# Reading a minibinder interface on a Porphyromonas pyrophosphokinase

The target is 2-amino-4-hydroxy-6-hydroxymethyldihydropteridine pyrophosphokinase from Porphyromonas, an enzyme of folate synthesis.

Target sequence: MRERVYIALGSNIGNRASILAQAVGLLSERVGVVTVESKVVETEPVGFVSEHPFLNQVVAVDTELSPLEVLETTQNIERELGRWRKSVDGVYLDRTCDLDIILYGDRIMEEAFLTIPHKLFRERKFVLEPLAEIAPEVIDPVTGKRINELLWDVL

Starting minibinder, 82 residues: GIYRDDKGNIYFVVPLVADGKYKIIIEKKDEEGNVYEKSKEITEEQYDKIDKFIKKNGNKSLSDIDEEEIPDEIKELLKEFQ

The predicted pose of the binder on its target:
Amino acid sequence: MRERVYIALGSNIGNRASILAQAVGLLSERVGVVTVESKVVETEPVGFVSEHPFLNQVVAVDTELSPLEVLETTQNIERELGRWRKSVDGVYLDRTCDLDIILYGDRIMEEAFLTIPHKLFRERKFVLEPLAEIAPEVIDPVTGKRINELLWDVL
Amino acid sequence: GIYRDDKGNIYFVVPLVADGKYKIIIEKKDEEGNVYEKSKEITEEQYDKIDKFIKKNGNKSLSDIDEEEIPDEIKELLKEFQ
Repeated sequence: MRERVYIALGSNIGNRASILAQAVGLLSERVGVVTVESKVVETEPVGFVSEHPFLNQVVAVDTELSPLEVLETTQNIERELGRWRKSVDGVYLDRTCDLDIILYGDRIMEEAFLTIPHKLFRERKFVLEPLAEIAPEVIDPVTGKRINELLWDVL
Repeated sequence: GIYRDDKGNIYFVVPLVADGKYKIIIEKKDEEGNVYEKSKEITEEQYDKIDKFIKKNGNKSLSDIDEEEIPDEIKELLKEFQ
């Protein structure tokens, strides 16, 4: 009936703290029961990355929504909270709120518009650390490794 | 957590971890839409107390919270906006 979905939240511009707090609230209203929230982590910019520090967090949500419904809902939340700034050439450079589906139960999906588990999370310490805080023993269905093992591999 | 005062200000209170240390950020939005931010390094014990406070009180008017219950670190930062 309910599936546990892990969602990574990030914000690097504007009122980052308020944006994360509002995003968690909207997830709890529209996606399902937020059962666990990782600590919020601030990461300083490094090299060619954004000029603004990120706030990152991972939450666990018990949902009755399908993976596609979760994606659609998170995209709507991003639009409601995001202020997209047009750059030179019409490309948006900053985002006020990013919501990424990291894991959806033990599902493996590879669609043109949705890959679950998230394609890049295994390389991202800013996802793995908060995820391992709240779900160290969860199995990545693609690699068969626990989340804490994935974190260890990139430390 | 989101908190409101009697003057129409909204405060967003977020404890966080930065570079292996604990920190609290409070963002204030006044009735005119101006945004201000204050932050402070805190200890792990203070982080845990603030986190518990936020989970207990959720989103409330500040007048509905016993002042005694509000962690000192939050009260100190709130004073800096005044």

The site spans target Gly14 to Ser18, Ala21 and Gln22 in a loop and helix, together with Lys39 to Glu42 and Leu55 in loop and strand segments. All structures and outcomes here are computed rather than measured, and may be mistaken. Every change is made to the binder, on the best design so far, and residues belong to the binder unless marked as the target's.

## The binder's sheet

The starting design has no reliably modelled position on the target, so its residues have no assignable contacts. Do p.Ile2Gln, p.Val17Ile and p.Lys23Arg, in strands 1, 2 and 3, make it bind better?

Prediction: No, it binds worse. The mutant is also unplaced, so contacts cannot explain the decline.

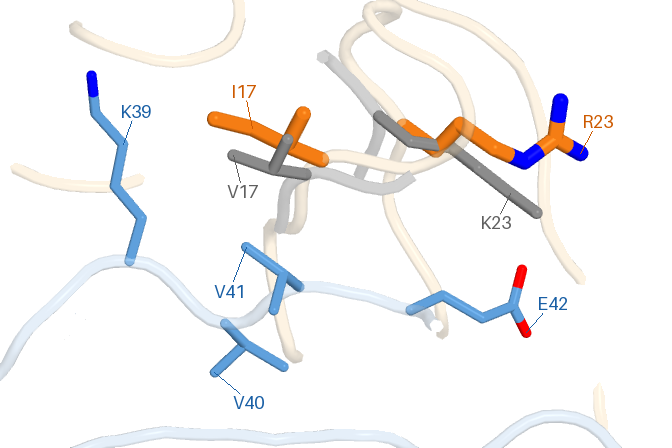
Changes p.Val17Ile and p.Lys23Arg near target Lys39 to Glu42, with old side chains gray, new ones orange and target residues blue. Only one of the repeated predictions is pictured each time, with dashes for its possible hydrogen bonds; the discussion ignores those that don't recur across predictions.

What is the effect of p.Leu16Ile, in strand 2?

Prediction: Neutral, with binding about unaltered. Placement stays uncertain after this swap between equally sized hydrophobic residues, and it is not kept.

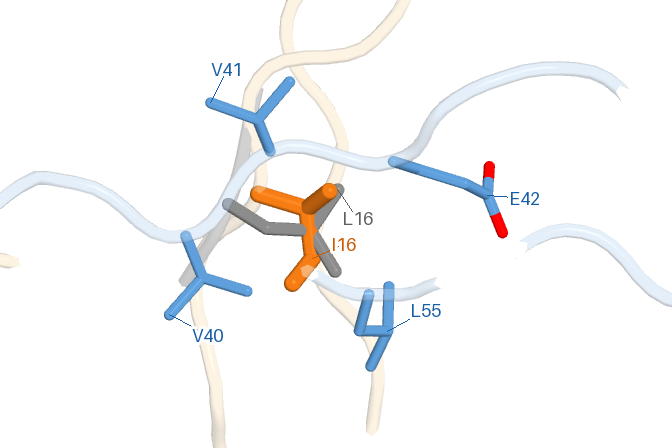
Change p.Leu16Ile near target Val40, Glu42 and Leu55.

Would a mutant with p.Pro15Val, also in strand 2, outcompete the starting design?

Prediction: No, plausibly it would lose. Valine usually suits strands better than proline, but no dependable complex emerges to explain this result.

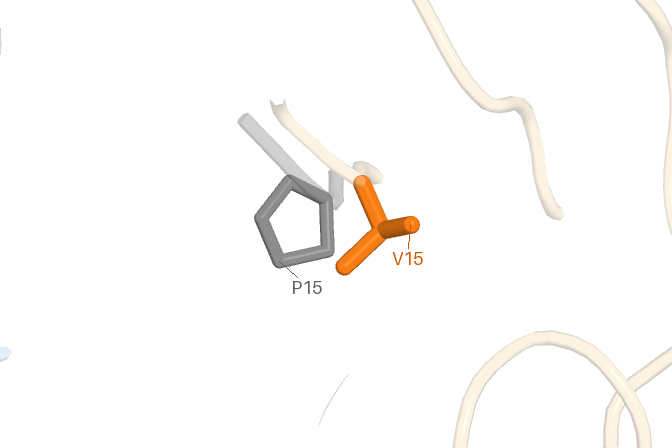
Change p.Pro15Val, with no target residue close enough to draw.

After p.Lys23Arg and p.Ile25His in strand 3, plus p.Tyr47Ile in helix 1, how well does the design bind?

Prediction: Probably less well than before. Its position remains unresolved, and the three effects cannot be separated.

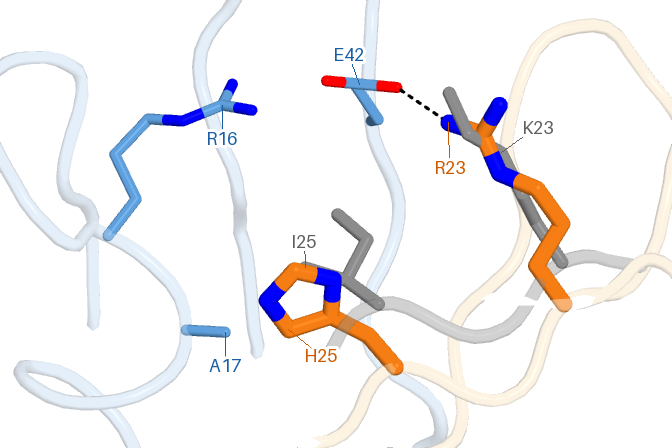
Changes p.Ile25His and p.Lys23Arg near target Arg16, Ala17 and Glu42.

Is a mutant with p.Val17Phe and p.Ala18Asp in strand 2 and p.Val35Asn in strand 4 an improvement?

Prediction: No, it is a step backward. There are no trustworthy contacts to interpret, though aspartate and asparagine generally make poor strand residues.

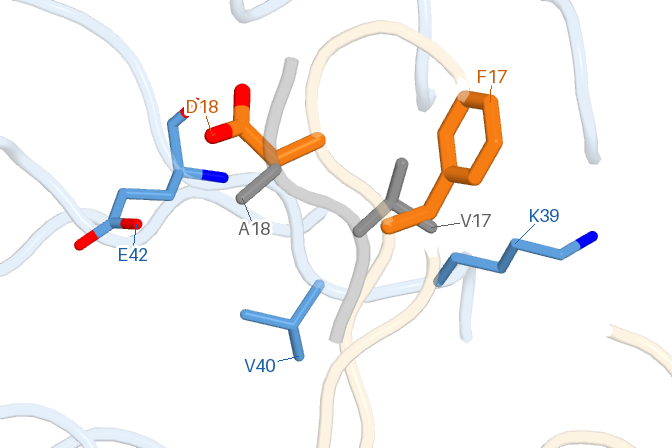
Changes p.Val17Phe and p.Ala18Asp near target Lys39, Val40 and Glu42.

Good or bad for binding: p.Leu16Met with p.Val17Ile, side by side in strand 2?

Prediction: Bad. Both positions stay hydrophobic, and without a settled interface the cause is unclear.

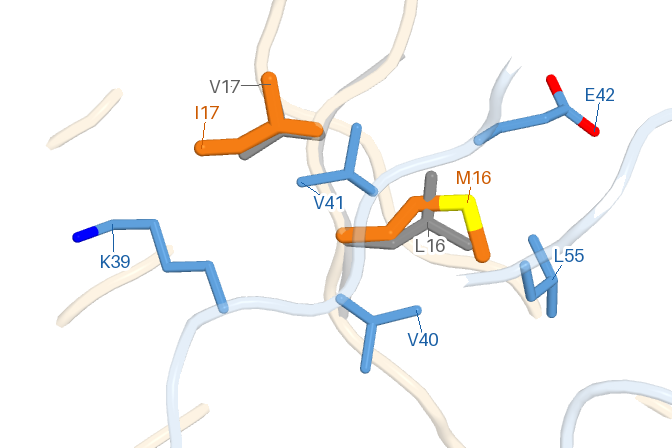
Changes p.Leu16Met and p.Val17Ile near target Lys39 to Glu42 and Leu55.

Do p.Leu16Glu and p.Ala18Val in strand 2, with p.Glu27Asp in strand 3, strengthen binding?

Prediction: No, binding weakens. This mutant's placement is too doubtful to supply a reason, and the starting design remains the best so far.

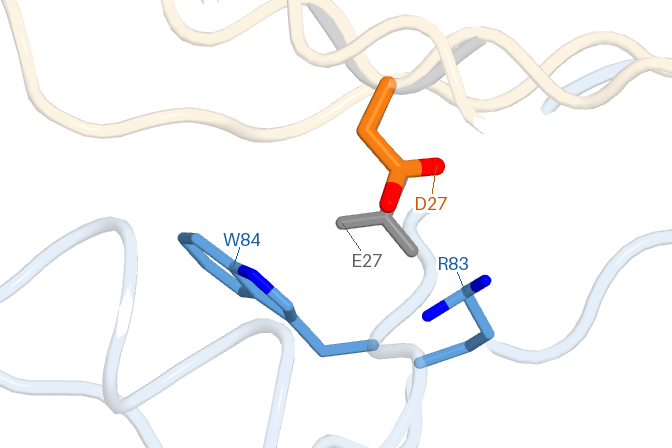
Change p.Glu27Asp near target Arg83 and Trp84, with the old binder laid onto the new pose.

## Strand 3 and the target's loop and helix

What is the effect of p.Lys29Glu in strand 3 together with p.Gly58Lys in a loop?

Prediction: Favourable, as binding improves, and both changes are carried forward. The binder now takes a defined position, with Glu29 forming a salt bridge to target Arg85 and Lys58 just grazing target Glu37. Replacing a positive charge with a negative one near an arginine may help, but neither change is tested alone.

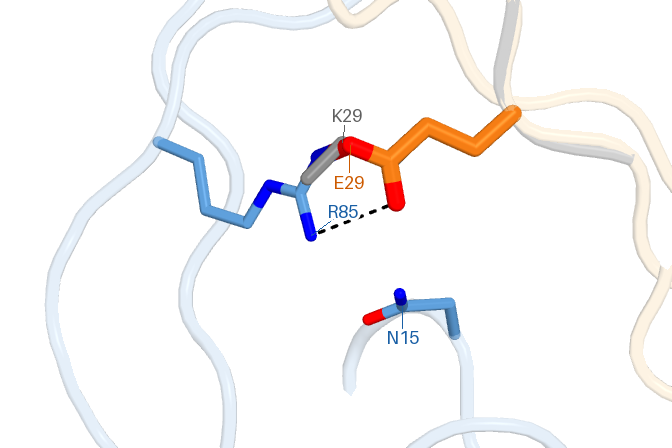
Change p.Lys29Glu near target Asn15 and Arg85, with the old binder laid onto the new pose.

Glu27 rests against target Asn15 and Ala17 and hydrogen-bonds to the backbone of target Arg16, Ala17 and Ser18. Would p.Glu27Lys outcompete the best design so far?

Prediction: No, plausibly it would lose by a wide margin. The binder can no longer be placed reliably. The first turn of a helix exposes backbone NH groups, which a carboxylate can cap and a positive lysine cannot, and this likely explains the loss.

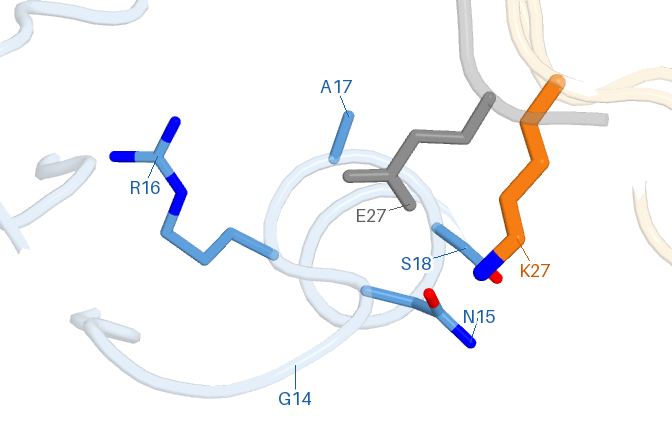
Change p.Glu27Lys beside target Gly14 to Ser18.

After p.Glu27His replaces that same backbone-bonding glutamate, how well does the design bind?

Prediction: Probably less well than before. His27 touches target Asn15, Ala17 and Ser18 without the hydrogen bonds, and Glu37 loses its salt bridge to target Arg16. Filling the space is apparently not enough, and Glu27 stays.

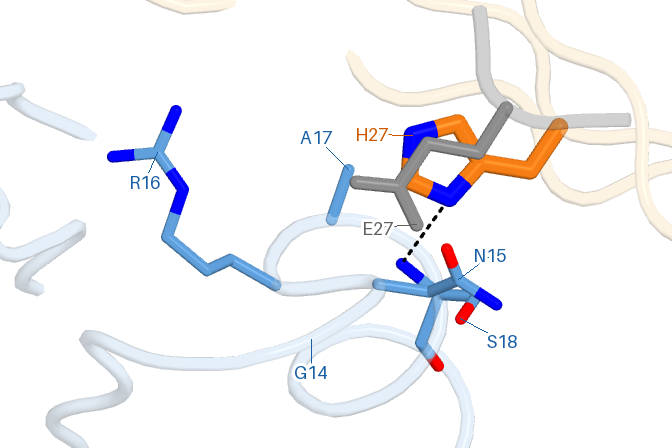
Change p.Glu27His beside target Gly14 to Ser18.

## Around target Val40, Leu55 and Arg16

Leu16 lies against target Val40. Is p.Leu16Trp an improvement?

Prediction: No, it is a large step backward. The complex loses its defined arrangement, perhaps because the bulky indole does not fit between the two proteins.

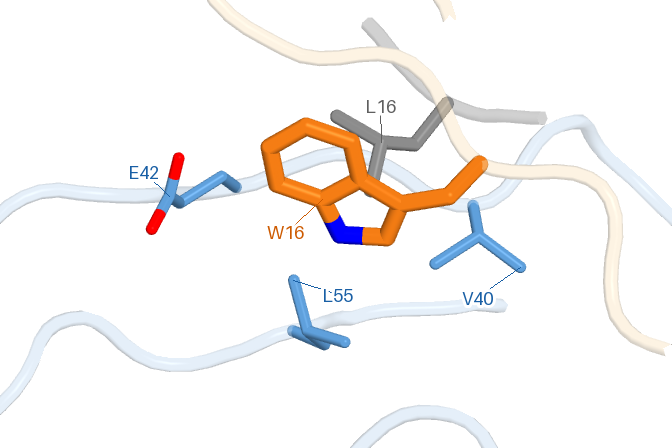
Change p.Leu16Trp near target Val40, Glu42 and Leu55.

Ile25, in strand 3, makes hydrophobic contact with target Leu55. Good or bad for binding: p.Ile25Leu?

Prediction: Good, and the change is kept. Leu25 still meets target Leu55, while Phe12 trades target Gln22 for target Ala17, Leu16 reaches target Glu42, and Val35 reaches target Asn15. Moving the side chain's branch away from the backbone may let the sheet settle more closely.

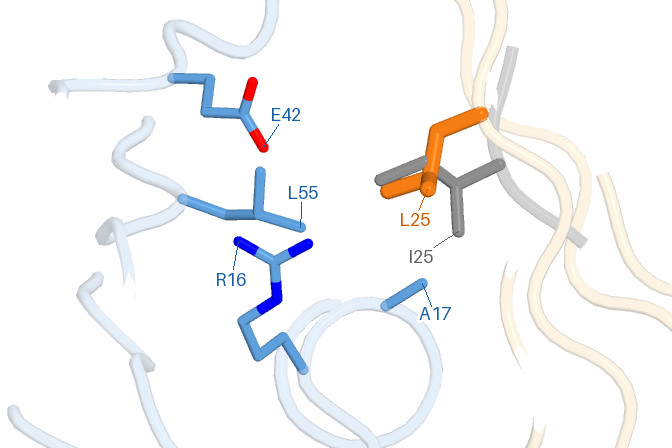
Change p.Ile25Leu near target Arg16, Ala17, Glu42 and Leu55.

Glu37, in strand 4, forms a salt bridge with target Arg16. Does p.Glu37Ile make the design bind better?

Prediction: No, it binds far worse. Ile37 only brushes target Gly14. The lost charge pair is the likely cause, since a hydrocarbon side chain cannot compensate the arginine's charge.

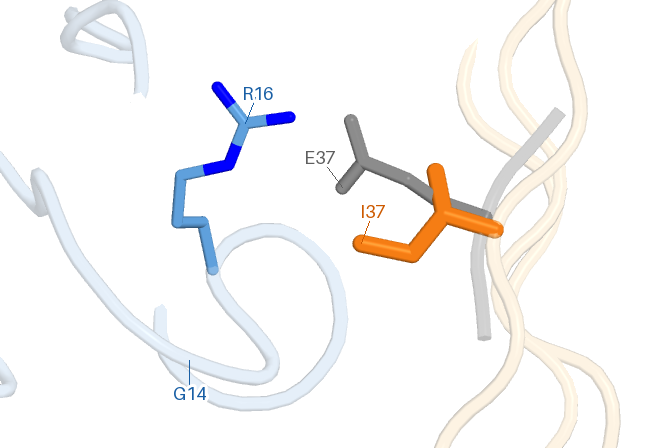
Change p.Glu37Ile near target Gly14 and Arg16.

Leu16 now contacts target Val40 and Glu42. What is the effect of p.Leu16Met?

Prediction: Unfavourable, as binding suffers. Met16 touches the same two residues, so the contacts do not explain it, though a flexible methionine may cost more to hold in place.

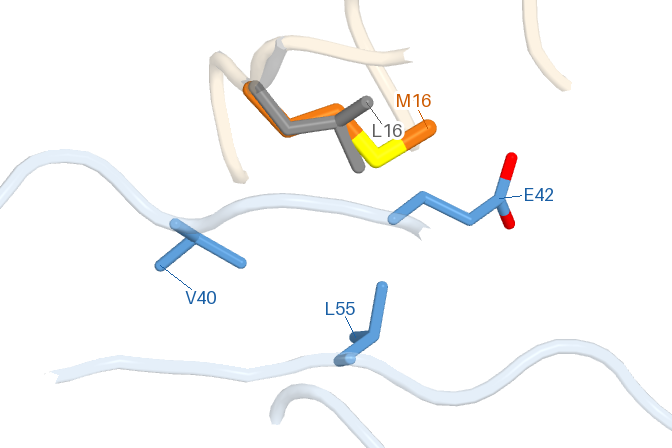
Change p.Leu16Met near target Val40, Glu42 and Leu55.

## The strand pairing and its surroundings

In strand 2, Phe12 touches target Ala17 and Ser18, and Leu16 touches target Val40 and Glu42. Val17 leans on target Lys39 and makes backbone-to-backbone hydrogen bonds with target Val40 and Glu42. Would a mutant with p.Phe12Val, p.Leu16Ile and p.Val17Thr outcompete the best design so far?

Prediction: Yes, plausibly it would, and all three changes are carried forward. Val12 and Ile16 keep the same partners, while Thr17 keeps the backbone bonds but leaves target Lys39. Glu29 gains a hydrogen bond to target Asn15, and Val35 meets target Gly14. Lys23 loses a salt bridge to target Glu42, which now lies close to the similarly charged Glu37. A better overall fit may outweigh these costs, but no single change can take the credit.

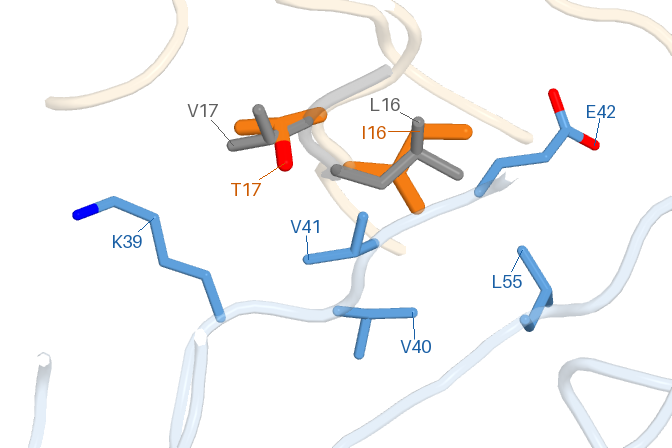
Changes p.Val17Thr and p.Leu16Ile near target Lys39 to Glu42 and Leu55.

Thr17 pairs with the target backbone, Leu25 meets target Leu55, and Glu29 hydrogen-bonds to target Asn15 and now forms its salt bridge with target Arg95. After p.Thr17Lys, p.Leu25Phe and p.Glu29Pro, how well does the design bind?

Prediction: Probably much less well than before. Lys17 keeps the pairing and adds a salt bridge to target Glu129, and Lys23 regains its bridge to target Glu42. However, Phe25 leaves target Leu55 for target Ala17, and Pro29 only skims target Asn15 and Ser18. The lost contacts, or strand distortion by proline, may outweigh the gains.

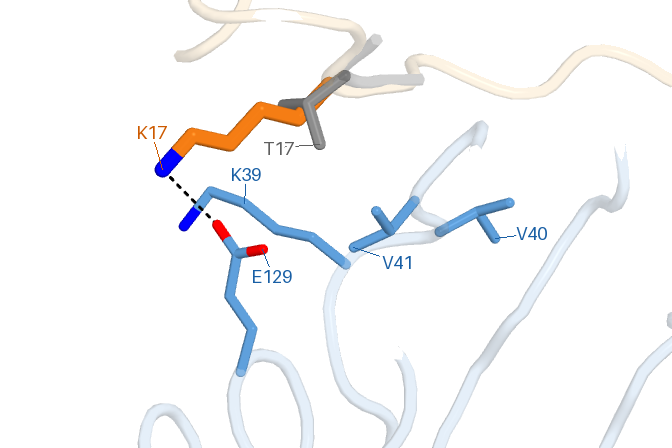
Change p.Thr17Lys near target Lys39, Val40 and Glu129.

Leu25 and Glu29 start from those same contacts, and Tyr47 rests on target Lys39. Is a mutant with p.Leu25Phe, p.Glu29Thr and p.Tyr47Asp an improvement?

Prediction: No, it is a long step backward. Phe25 touches target Ala17 and Leu55, and Asp47 forms a salt bridge with target Lys39, but Thr29 hardly reaches target Asn15. This mutant and the previous one both introduce Phe25 and remove Glu29, which casts suspicion on those changes without separating them.

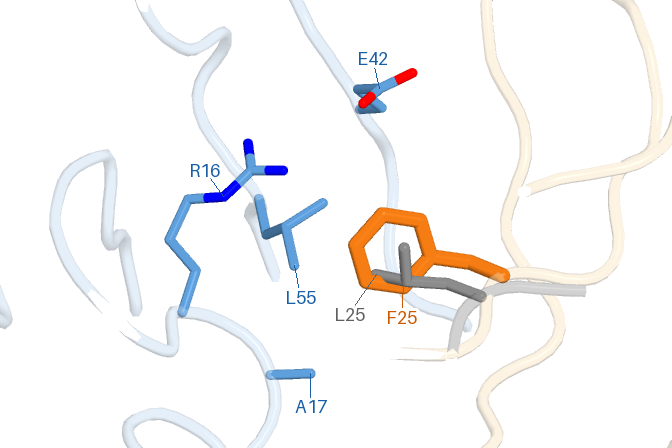
Change p.Leu25Phe near target Arg16, Ala17, Glu42 and Leu55.

Val12 touches target Ala17 and Ser18, Thr17 bonds to the backbone of target Val40 and Glu42, and Ile74 in helix 2 has no persistent target contact. Good or bad for binding: p.Val12Thr, p.Thr17Val and p.Ile74Val?

Prediction: Good, and all three are kept. Thr12 holds the same partners, Val17 adds contact with target Lys39 to its backbone bonds, and Val74 stays off the interface. Ile2 gains target Ala21, while Val35 loses target Gly14. Valine may suit the hydrocarbon stretch of the lysine side chain, although its contribution is not isolated.

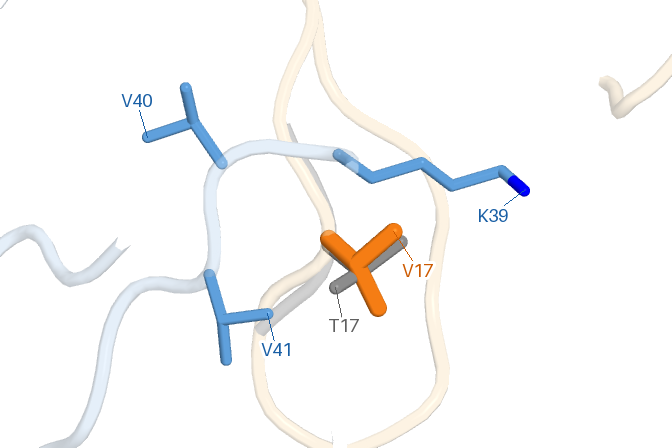
Change p.Thr17Val near target Lys39, Val40 and Val41.

## The whole interface

This last mutant is the best design overall, with a confidently modelled interface and predicted binding far better than the start's. It carries p.Phe12Thr, p.Leu16Ile, p.Ile25Leu, p.Lys29Glu, p.Gly58Lys and p.Ile74Val.

Final sequence: GIYRDDKGNIYTVVPIVADGKYKILIEKEDEEGNVYEKSKEITEEQYDKIDKFIKKNKNKSLSDIDEEEIPDEVKELLKEFQ

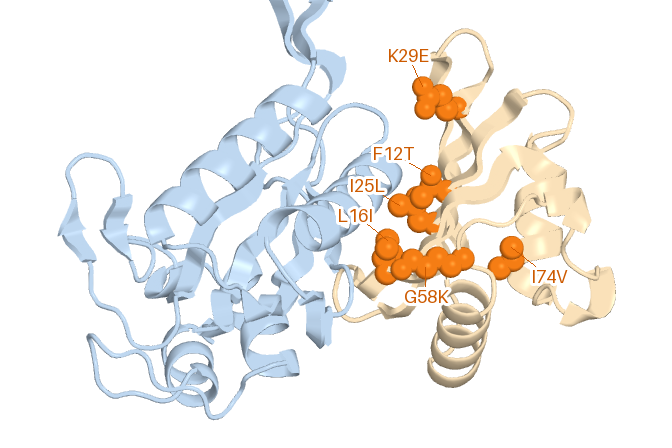
The final complex, with the target pale blue, the binder pale orange and side chains that differ from the start as orange spheres.

The predictions favor acidic side chains around the start of the target helix. Glu27 caps the backbone of target Arg16 to Ser18, and Glu37 pairs with target Arg16, each supported by single changes. Glu29, bonded to target Asn15, also appears useful, though only combined changes test it.

They also favor moderately sized, branched hydrophobic residues: leucine at 25 against target Leu55, isoleucine or leucine at 16 against target Val40 and, less certainly, valine at 17, where the backbone pairs with target Val40 and Glu42. A small residue suffices at 12, while Ile2, Val14, Val35 and Tyr47 supply surrounding contacts.

The predictions argue against lysine or histidine at 27, a hydrophobic replacement at 37, tryptophan or methionine at 16, and phenylalanine at 25 combined with loss of Glu29, even when new salt bridges form elsewhere.